# Editing a minibinder against a Lactobacillales acylphosphatase

The binder covers a surface of this acylphosphatase that combines a helix, a nearby loop and the chain's C-terminal segment. Exposed aromatic and methionine side chains lie there among glycines and positive charges.

Target sequence: MRKKLVFHGKLSEGGVKYVAQRYAMQFHLTGVSSRGPEGTVVAEVQGNEDAIDQFKKKMAAGNQFFSVDKIDEETIPEIDEKMFRIG

Starting binder, 67 residues: DNYTLDEIVNLKLQEVNEKIEKIFKSKGVPDDIIFKVQPALVDAKDEIGSQEKFLKFLEKINKFLSQ

The target's helix presents G14, G15, K17, Y18, Q21 and M25, the loop presents F65, and the C-terminal segment runs from K82 to G87. The binder's first helix lies mainly along that segment, while its second crosses the target's helix and reaches F65.

All structures here are computed, and each outcome reflects how a model rates the interface, with nothing measured. Each variant is built on and compared with the template, meaning the best design so far. Edits always refer to binder residues.

## L11A + Q38K

With L11A + Q38K, the modelled interface deteriorates. In the template, first-helix L11 rests on target M83, and second-helix Q38 lies against target Y18 and hydrogen-bonds to it. Alanine offers less nonpolar surface, and lysine cannot accept a hydrogen bond. The variant has no reliable placement, and either edit could be responsible.

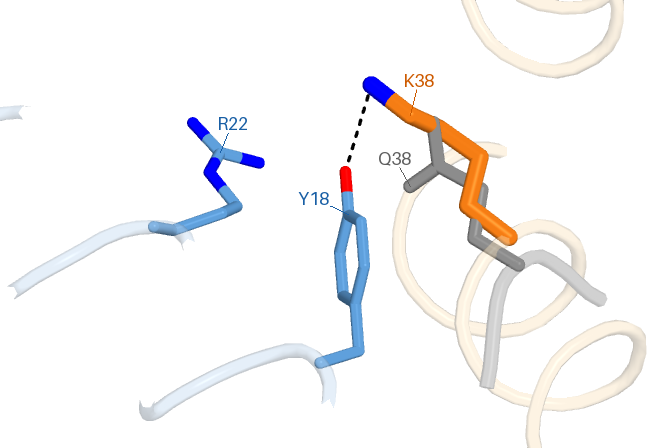
Q38K beside target Y18 and R22, with the old side chain in gray, the new one in orange and target residues in blue. Here and below, any dashes link polar atoms that lie close in one sampled model; the discussion ignores those that don't recur across predictions.

## K45A

K45A is predicted to be harmful. The second-helix lysine only grazes target I86 and G87, yet without it the model cannot place the binder with confidence. Its long side chain may contribute more than so light a contact suggests.

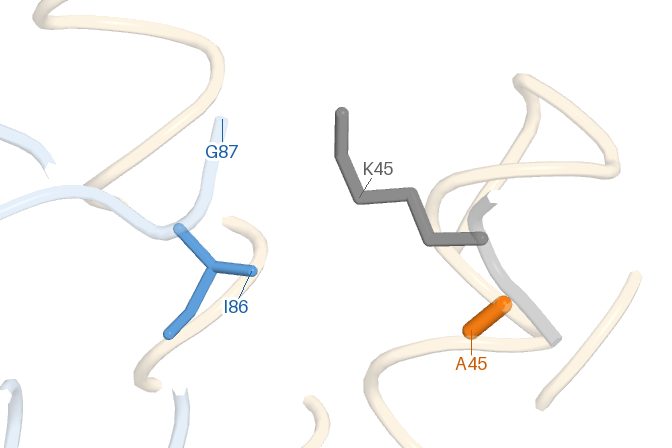
K45A laid onto the template's pose, near target I86 and G87.

## N17K

Predicted affinity is lower with N17K. The first-helix asparagine sits against target Y18, and the lysine variant has no dependable pose. Extra length or a positive charge may be awkward beside that ring.

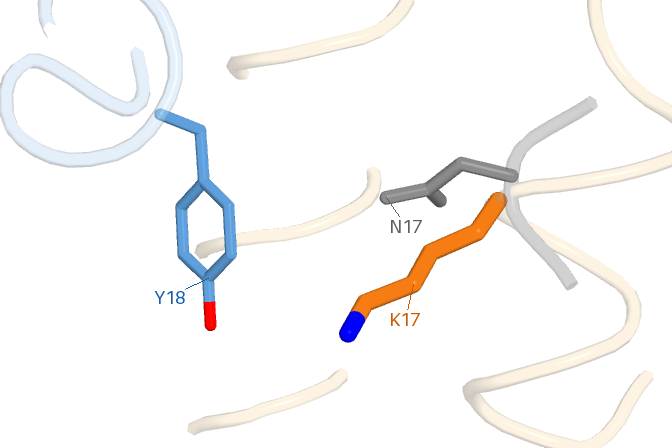
N17K next to target Y18.

## Y3V + V42A

Y3V + V42A comes out far behind in the prediction. Y3, in the binder's opening loop, leans on target K82, while second-helix V42 nestles among target K17, Y18 and I86. Both edits remove packing surface, a plausible reason why the pose becomes uncertain, but their shares cannot be separated.

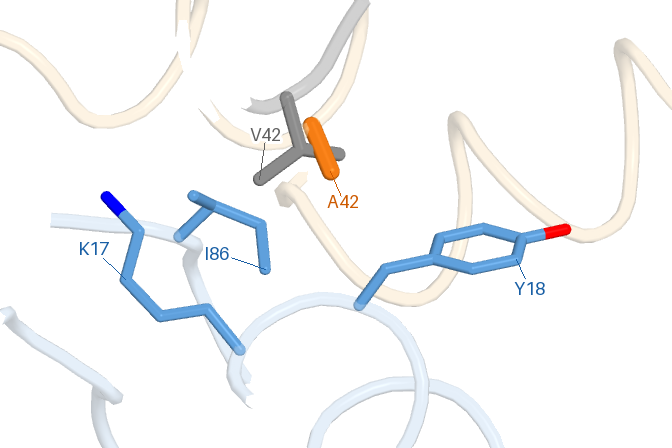
V42A laid onto the template's pose, with target K17, Y18 and I86.

## L13E + F35L

The modelled interface deteriorates sharply with L13E + F35L. First-helix L13 just brushes target I86, and second-helix F35 meets target F65. One edit puts a charge near a nonpolar side chain, and the other removes an aromatic pairing. Either could explain the lack of a trustworthy pose.

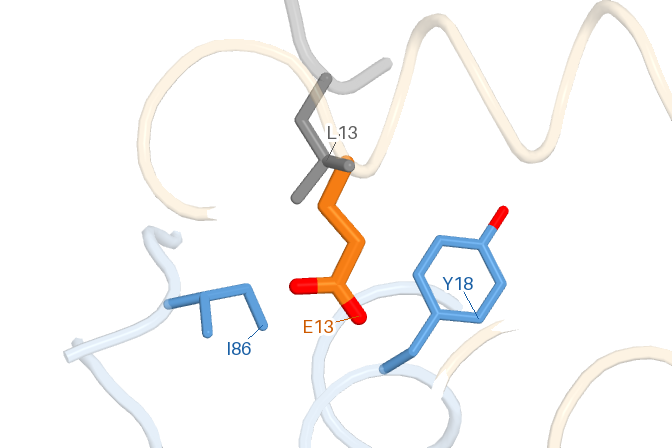
L13E near target Y18 and I86.

## N10I + D43Y

N10I + D43Y is expected to hurt. First-helix N10 hydrogen-bonds to target Q21 and the backbone of I86, while lying against M83 and R85. Second-helix D43 forms a salt bridge with target R35. Isoleucine's side chain cannot hydrogen-bond and tyrosine is uncharged, so both edits give up polar chemistry. No convincing pose emerges.

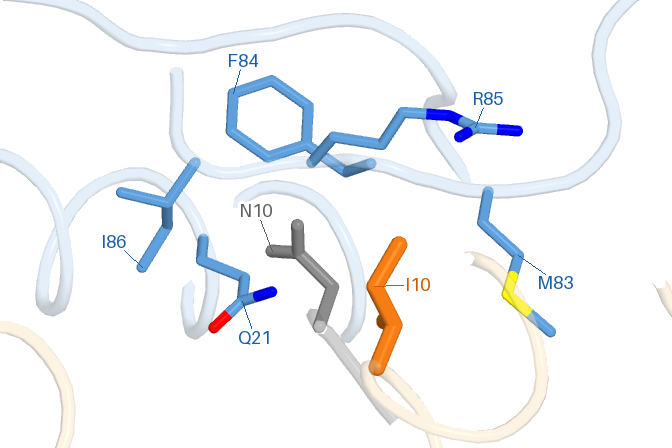
N10I among target Q21, M83, F84, R85 and I86.

## D46E

D46E comes out behind in the prediction. The second-helix aspartate forms a salt bridge with target K17. Glutamate keeps the charge and adds a methylene, yet the binder's placement becomes doubtful. Negative charge alone is evidently insufficient, and reach may matter.

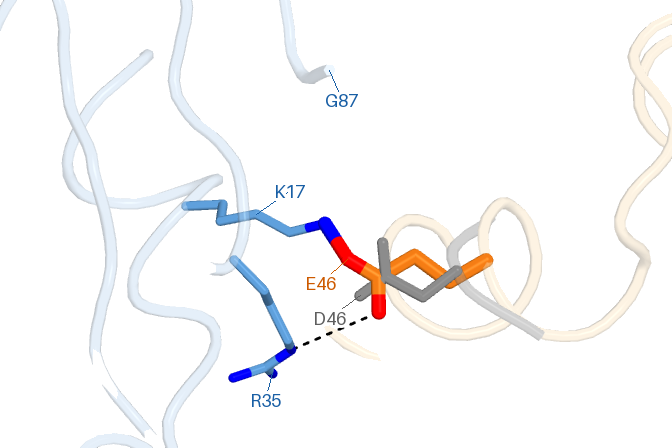
D46E with target K17, R35 and G87.

## N17Q

N17Q is predicted to be harmful. Glutamine keeps the amide that the template holds against target Y18, but carries it farther from the backbone, and the pose is unreliable. Since both lysine and glutamine fall behind, length is a likelier problem than charge alone.

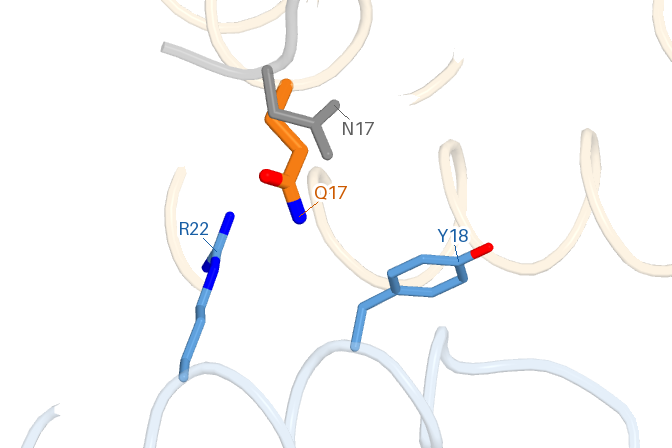
N17Q near target Y18 and R22.

## P39V

The modelled interface improves greatly with P39V. The second-helix proline touches target G14, G15 and Y18, whereas valine settles on G15. Elsewhere, binder F35 gains target Y18 and V19, and binder E7 gains target R85, although binder V42 loses target K17.

Proline lacks the backbone NH that a regular helix uses for hydrogen bonding. Valine restores it and remains compact enough to lie against a glycine, which may let the helix seat better. This variant becomes the template.

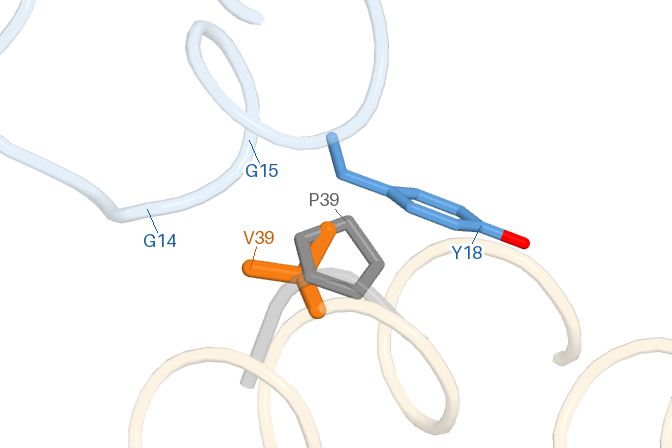
P39V against target G14, G15 and Y18.

## Y3Q + Q38Y

Predicted affinity is much lower with Y3Q + Q38Y. Glutamine at position 3 makes no lasting target contact, and binder N2 loses its backbone hydrogen bond to target K82. Tyrosine at 38 still meets target Y18, but without the hydrogen bond. Contacts from binder E7 to target R85 and binder N17 to target Y18 also disappear, so both edits are suspect.

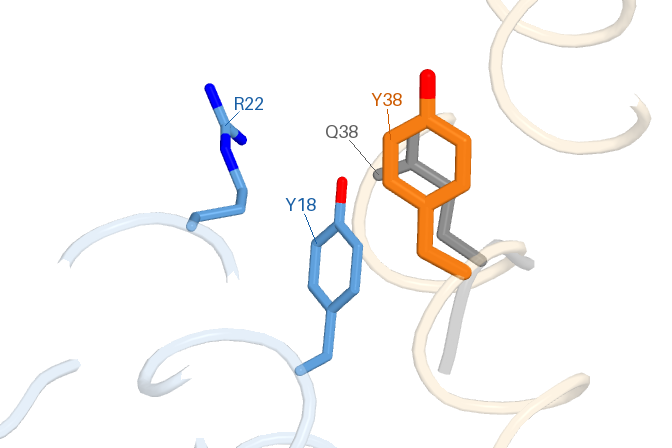
Q38Y beside target Y18 and R22.

## F35Y + V42E

F35Y + V42E is expected to hurt considerably. Tyrosine at 35 keeps target V19 and F65 and hydrogen-bonds to the backbone of G14, but loses Y18. Glutamate at 42 leaves target I86, meeting K17 and hydrogen-bonding to the backbone of Y18. Binder D32 gains target F65, while binder E7 loses target R85. The new hydrogen bonds may not repay the cost of burying polar groups.

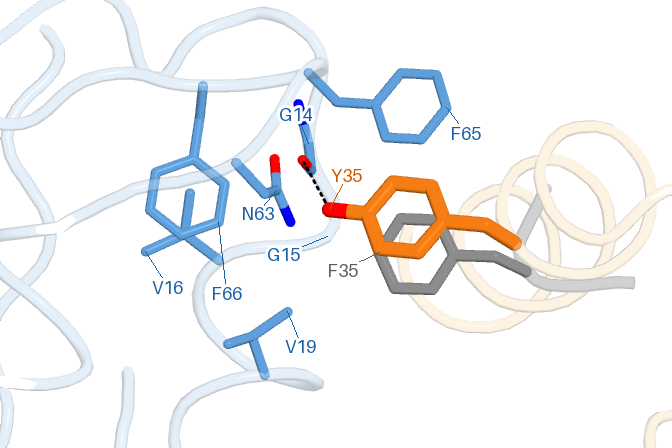
F35Y near target G14, G15, V19 and F65.

## L11K + K45Y

L11K + K45Y is predicted to be very harmful. Lysine at 11 still lies on target M83, but brings a charge to a nonpolar contact. In the current template, K45 hydrogen-bonds to the backbone of target I86, a residue that tyrosine only skims. Losing that bond is a plausible cause, consistent with K45A, although L11K may contribute.

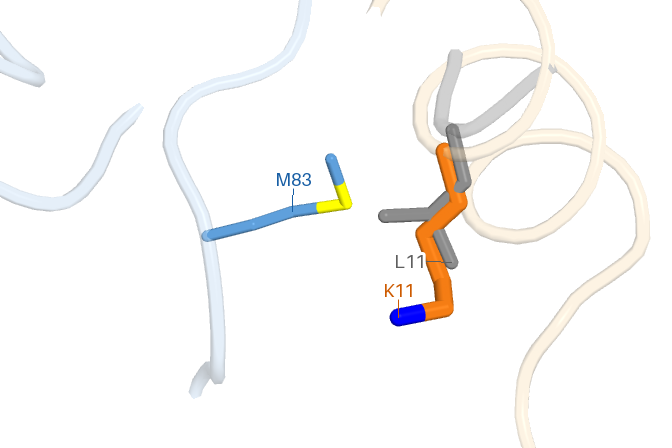
L11K against target M83.

## Y3E + Q14R

With Y3E + Q14R, the variant falls far behind in the prediction. Glutamate at 3 forms no persistent contact, despite the positive charge of target K82. First-helix Q14 rests on target M25, whereas arginine merely brushes M25 and M83. Binder N2 loses its bond to target K82, and binder E7 loses target M83 and R85. This end of the binder appears to loosen, through either edit or both.

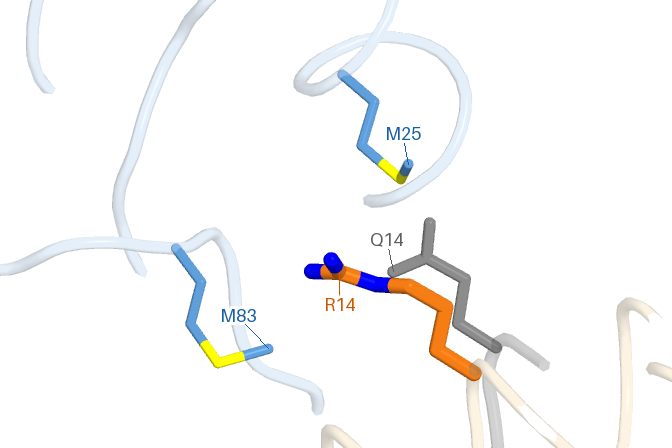
Q14R near target M25 and M83.

## N17W

The modelled interface deteriorates with N17W. Tryptophan keeps target Y18 and also reaches Q21 and I86, so the contacts do not explain the decline. Every replacement tried here is larger than asparagine, which suggests that the position suits a small side chain.

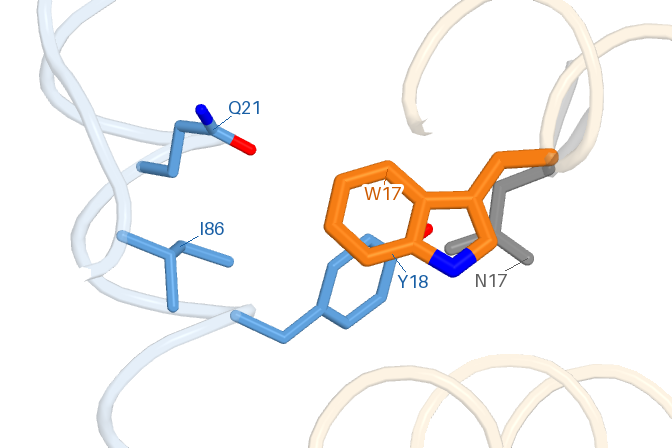
N17W with target Y18, Q21 and I86.

## E18K + E47K

E18K + E47K is predicted to be harmless, with no clear gain. Neither position, in the first and second helix respectively, holds a stable target contact before or after. That probably explains why the charge reversals are tolerated. The template stays.

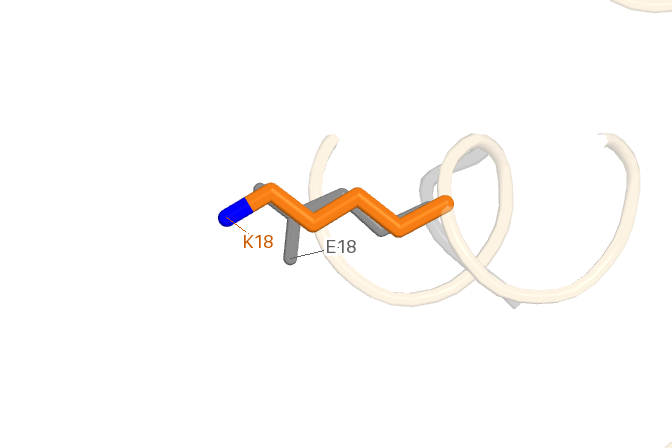
E18K, with no target residue close enough to be drawn.

## D32L + D43N

Predicted affinity is about the same with D32L + D43N. Second-helix D32 only grazes target Q64 and F65, whereas leucine sits against F65. D43, by now only faintly touching target R35, becomes an asparagine with no regular partner. The effects may be small or may cancel, and neither edit is kept.

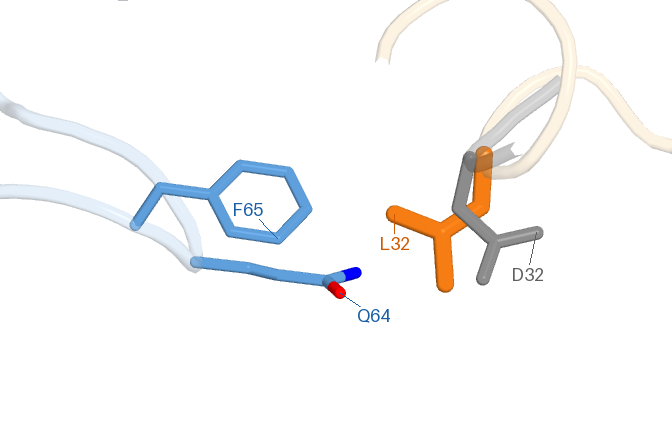
D32L beside target Q64 and F65.

## V42L

V42L comes out far behind in the prediction. Valine contacts target Y18 and I86, while leucine keeps I86 but trades Y18 for K17. Binder K45 also loses its hydrogen bond to the backbone of target I86. This lone edit preserves nonpolar character, so shape seems to matter. The paired variants with alanine and glutamate fit that inference.

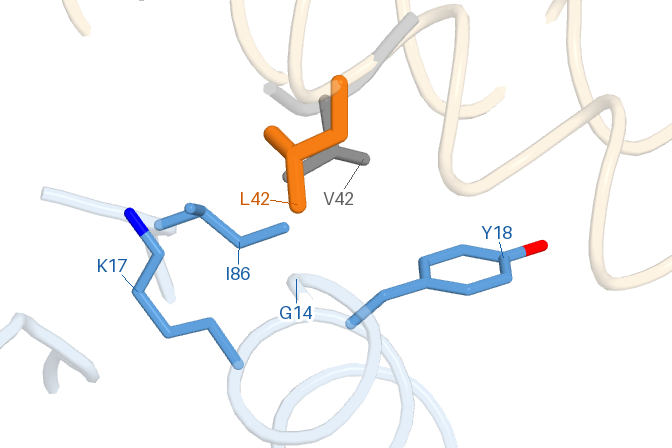
V42L among target G14, K17, Y18 and I86.

## Y3F + D46N

The modelled interface improves with Y3F + D46N. Phenylalanine keeps the ring against target K82, suggesting that the hydroxyl is dispensable. Asparagine gives up the template's salt bridges from D46 to target K17 and R35, and only lightly touches E13, K17 and G87.

Meanwhile, binder D32 gains packing against target F65, V42 against target G14, and K45 against target I86. Closer seating of the second helix may outweigh the lost bridges, but neither edit can be credited alone. Both are carried forward.

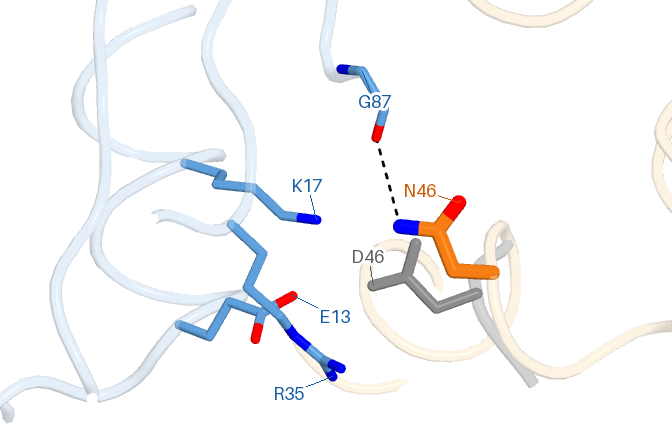
D46N near target E13, K17, R35 and G87.

## The resulting design

The best design carries Y3F + P39V + D46N. It comes out far ahead of the starting binder in the prediction, with a confidently modelled interface.

Final sequence: DNFTLDEIVNLKLQEVNEKIEKIFKSKGVPDDIIFKVQVALVDAKNEIGSQEKFLKFLEKINKFLSQ

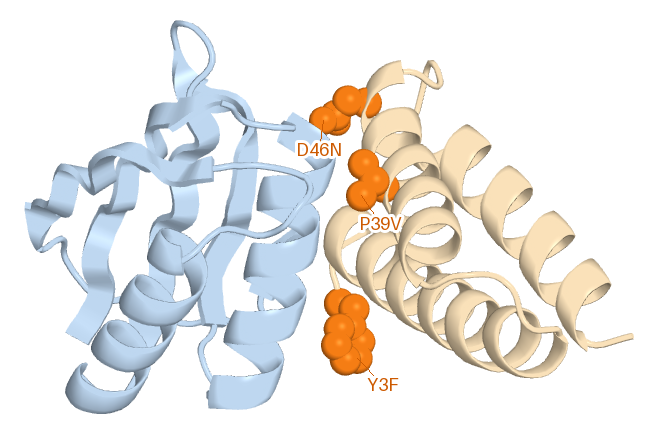
The final complex, with the target in pale blue, the binder in pale orange and side chains that differ from the start as orange spheres.

## What this target wants from a binder

Along the target's helix, the predictions favor closely fitted nonpolar side chains. Binder V39, in place of proline, covers target G14 and G15, and binder V42 fits between target Y18 and I86. These positions have the clearest single-edit evidence. Binder F35 spans target G15, Y18, V19 and F65, while target Y18 also meets a small amide at binder 17 and a hydrogen-bonding glutamine at 38.

Along the C-terminal segment, the favored design puts an aromatic ring at binder 3 against target K82, and leucine at 11 against target M83. Binder N10 and K45 hydrogen-bond to the backbone of target I86, binder D6 pairs with target R85, and binder Q14 covers target M25. Apart from K45, these preferences rest on paired edits or on contacts alone.

The predictions argue against enlarging binder 17 or 42, trimming K45 or lengthening D46 to glutamate. Less directly, they disfavor polar groups at 35 and 42 and loss of the ring at 3. Salt bridges from 43 and 46 appear dispensable once V39 is in place, and added contacts help little in the model unless the surrounding fit is preserved.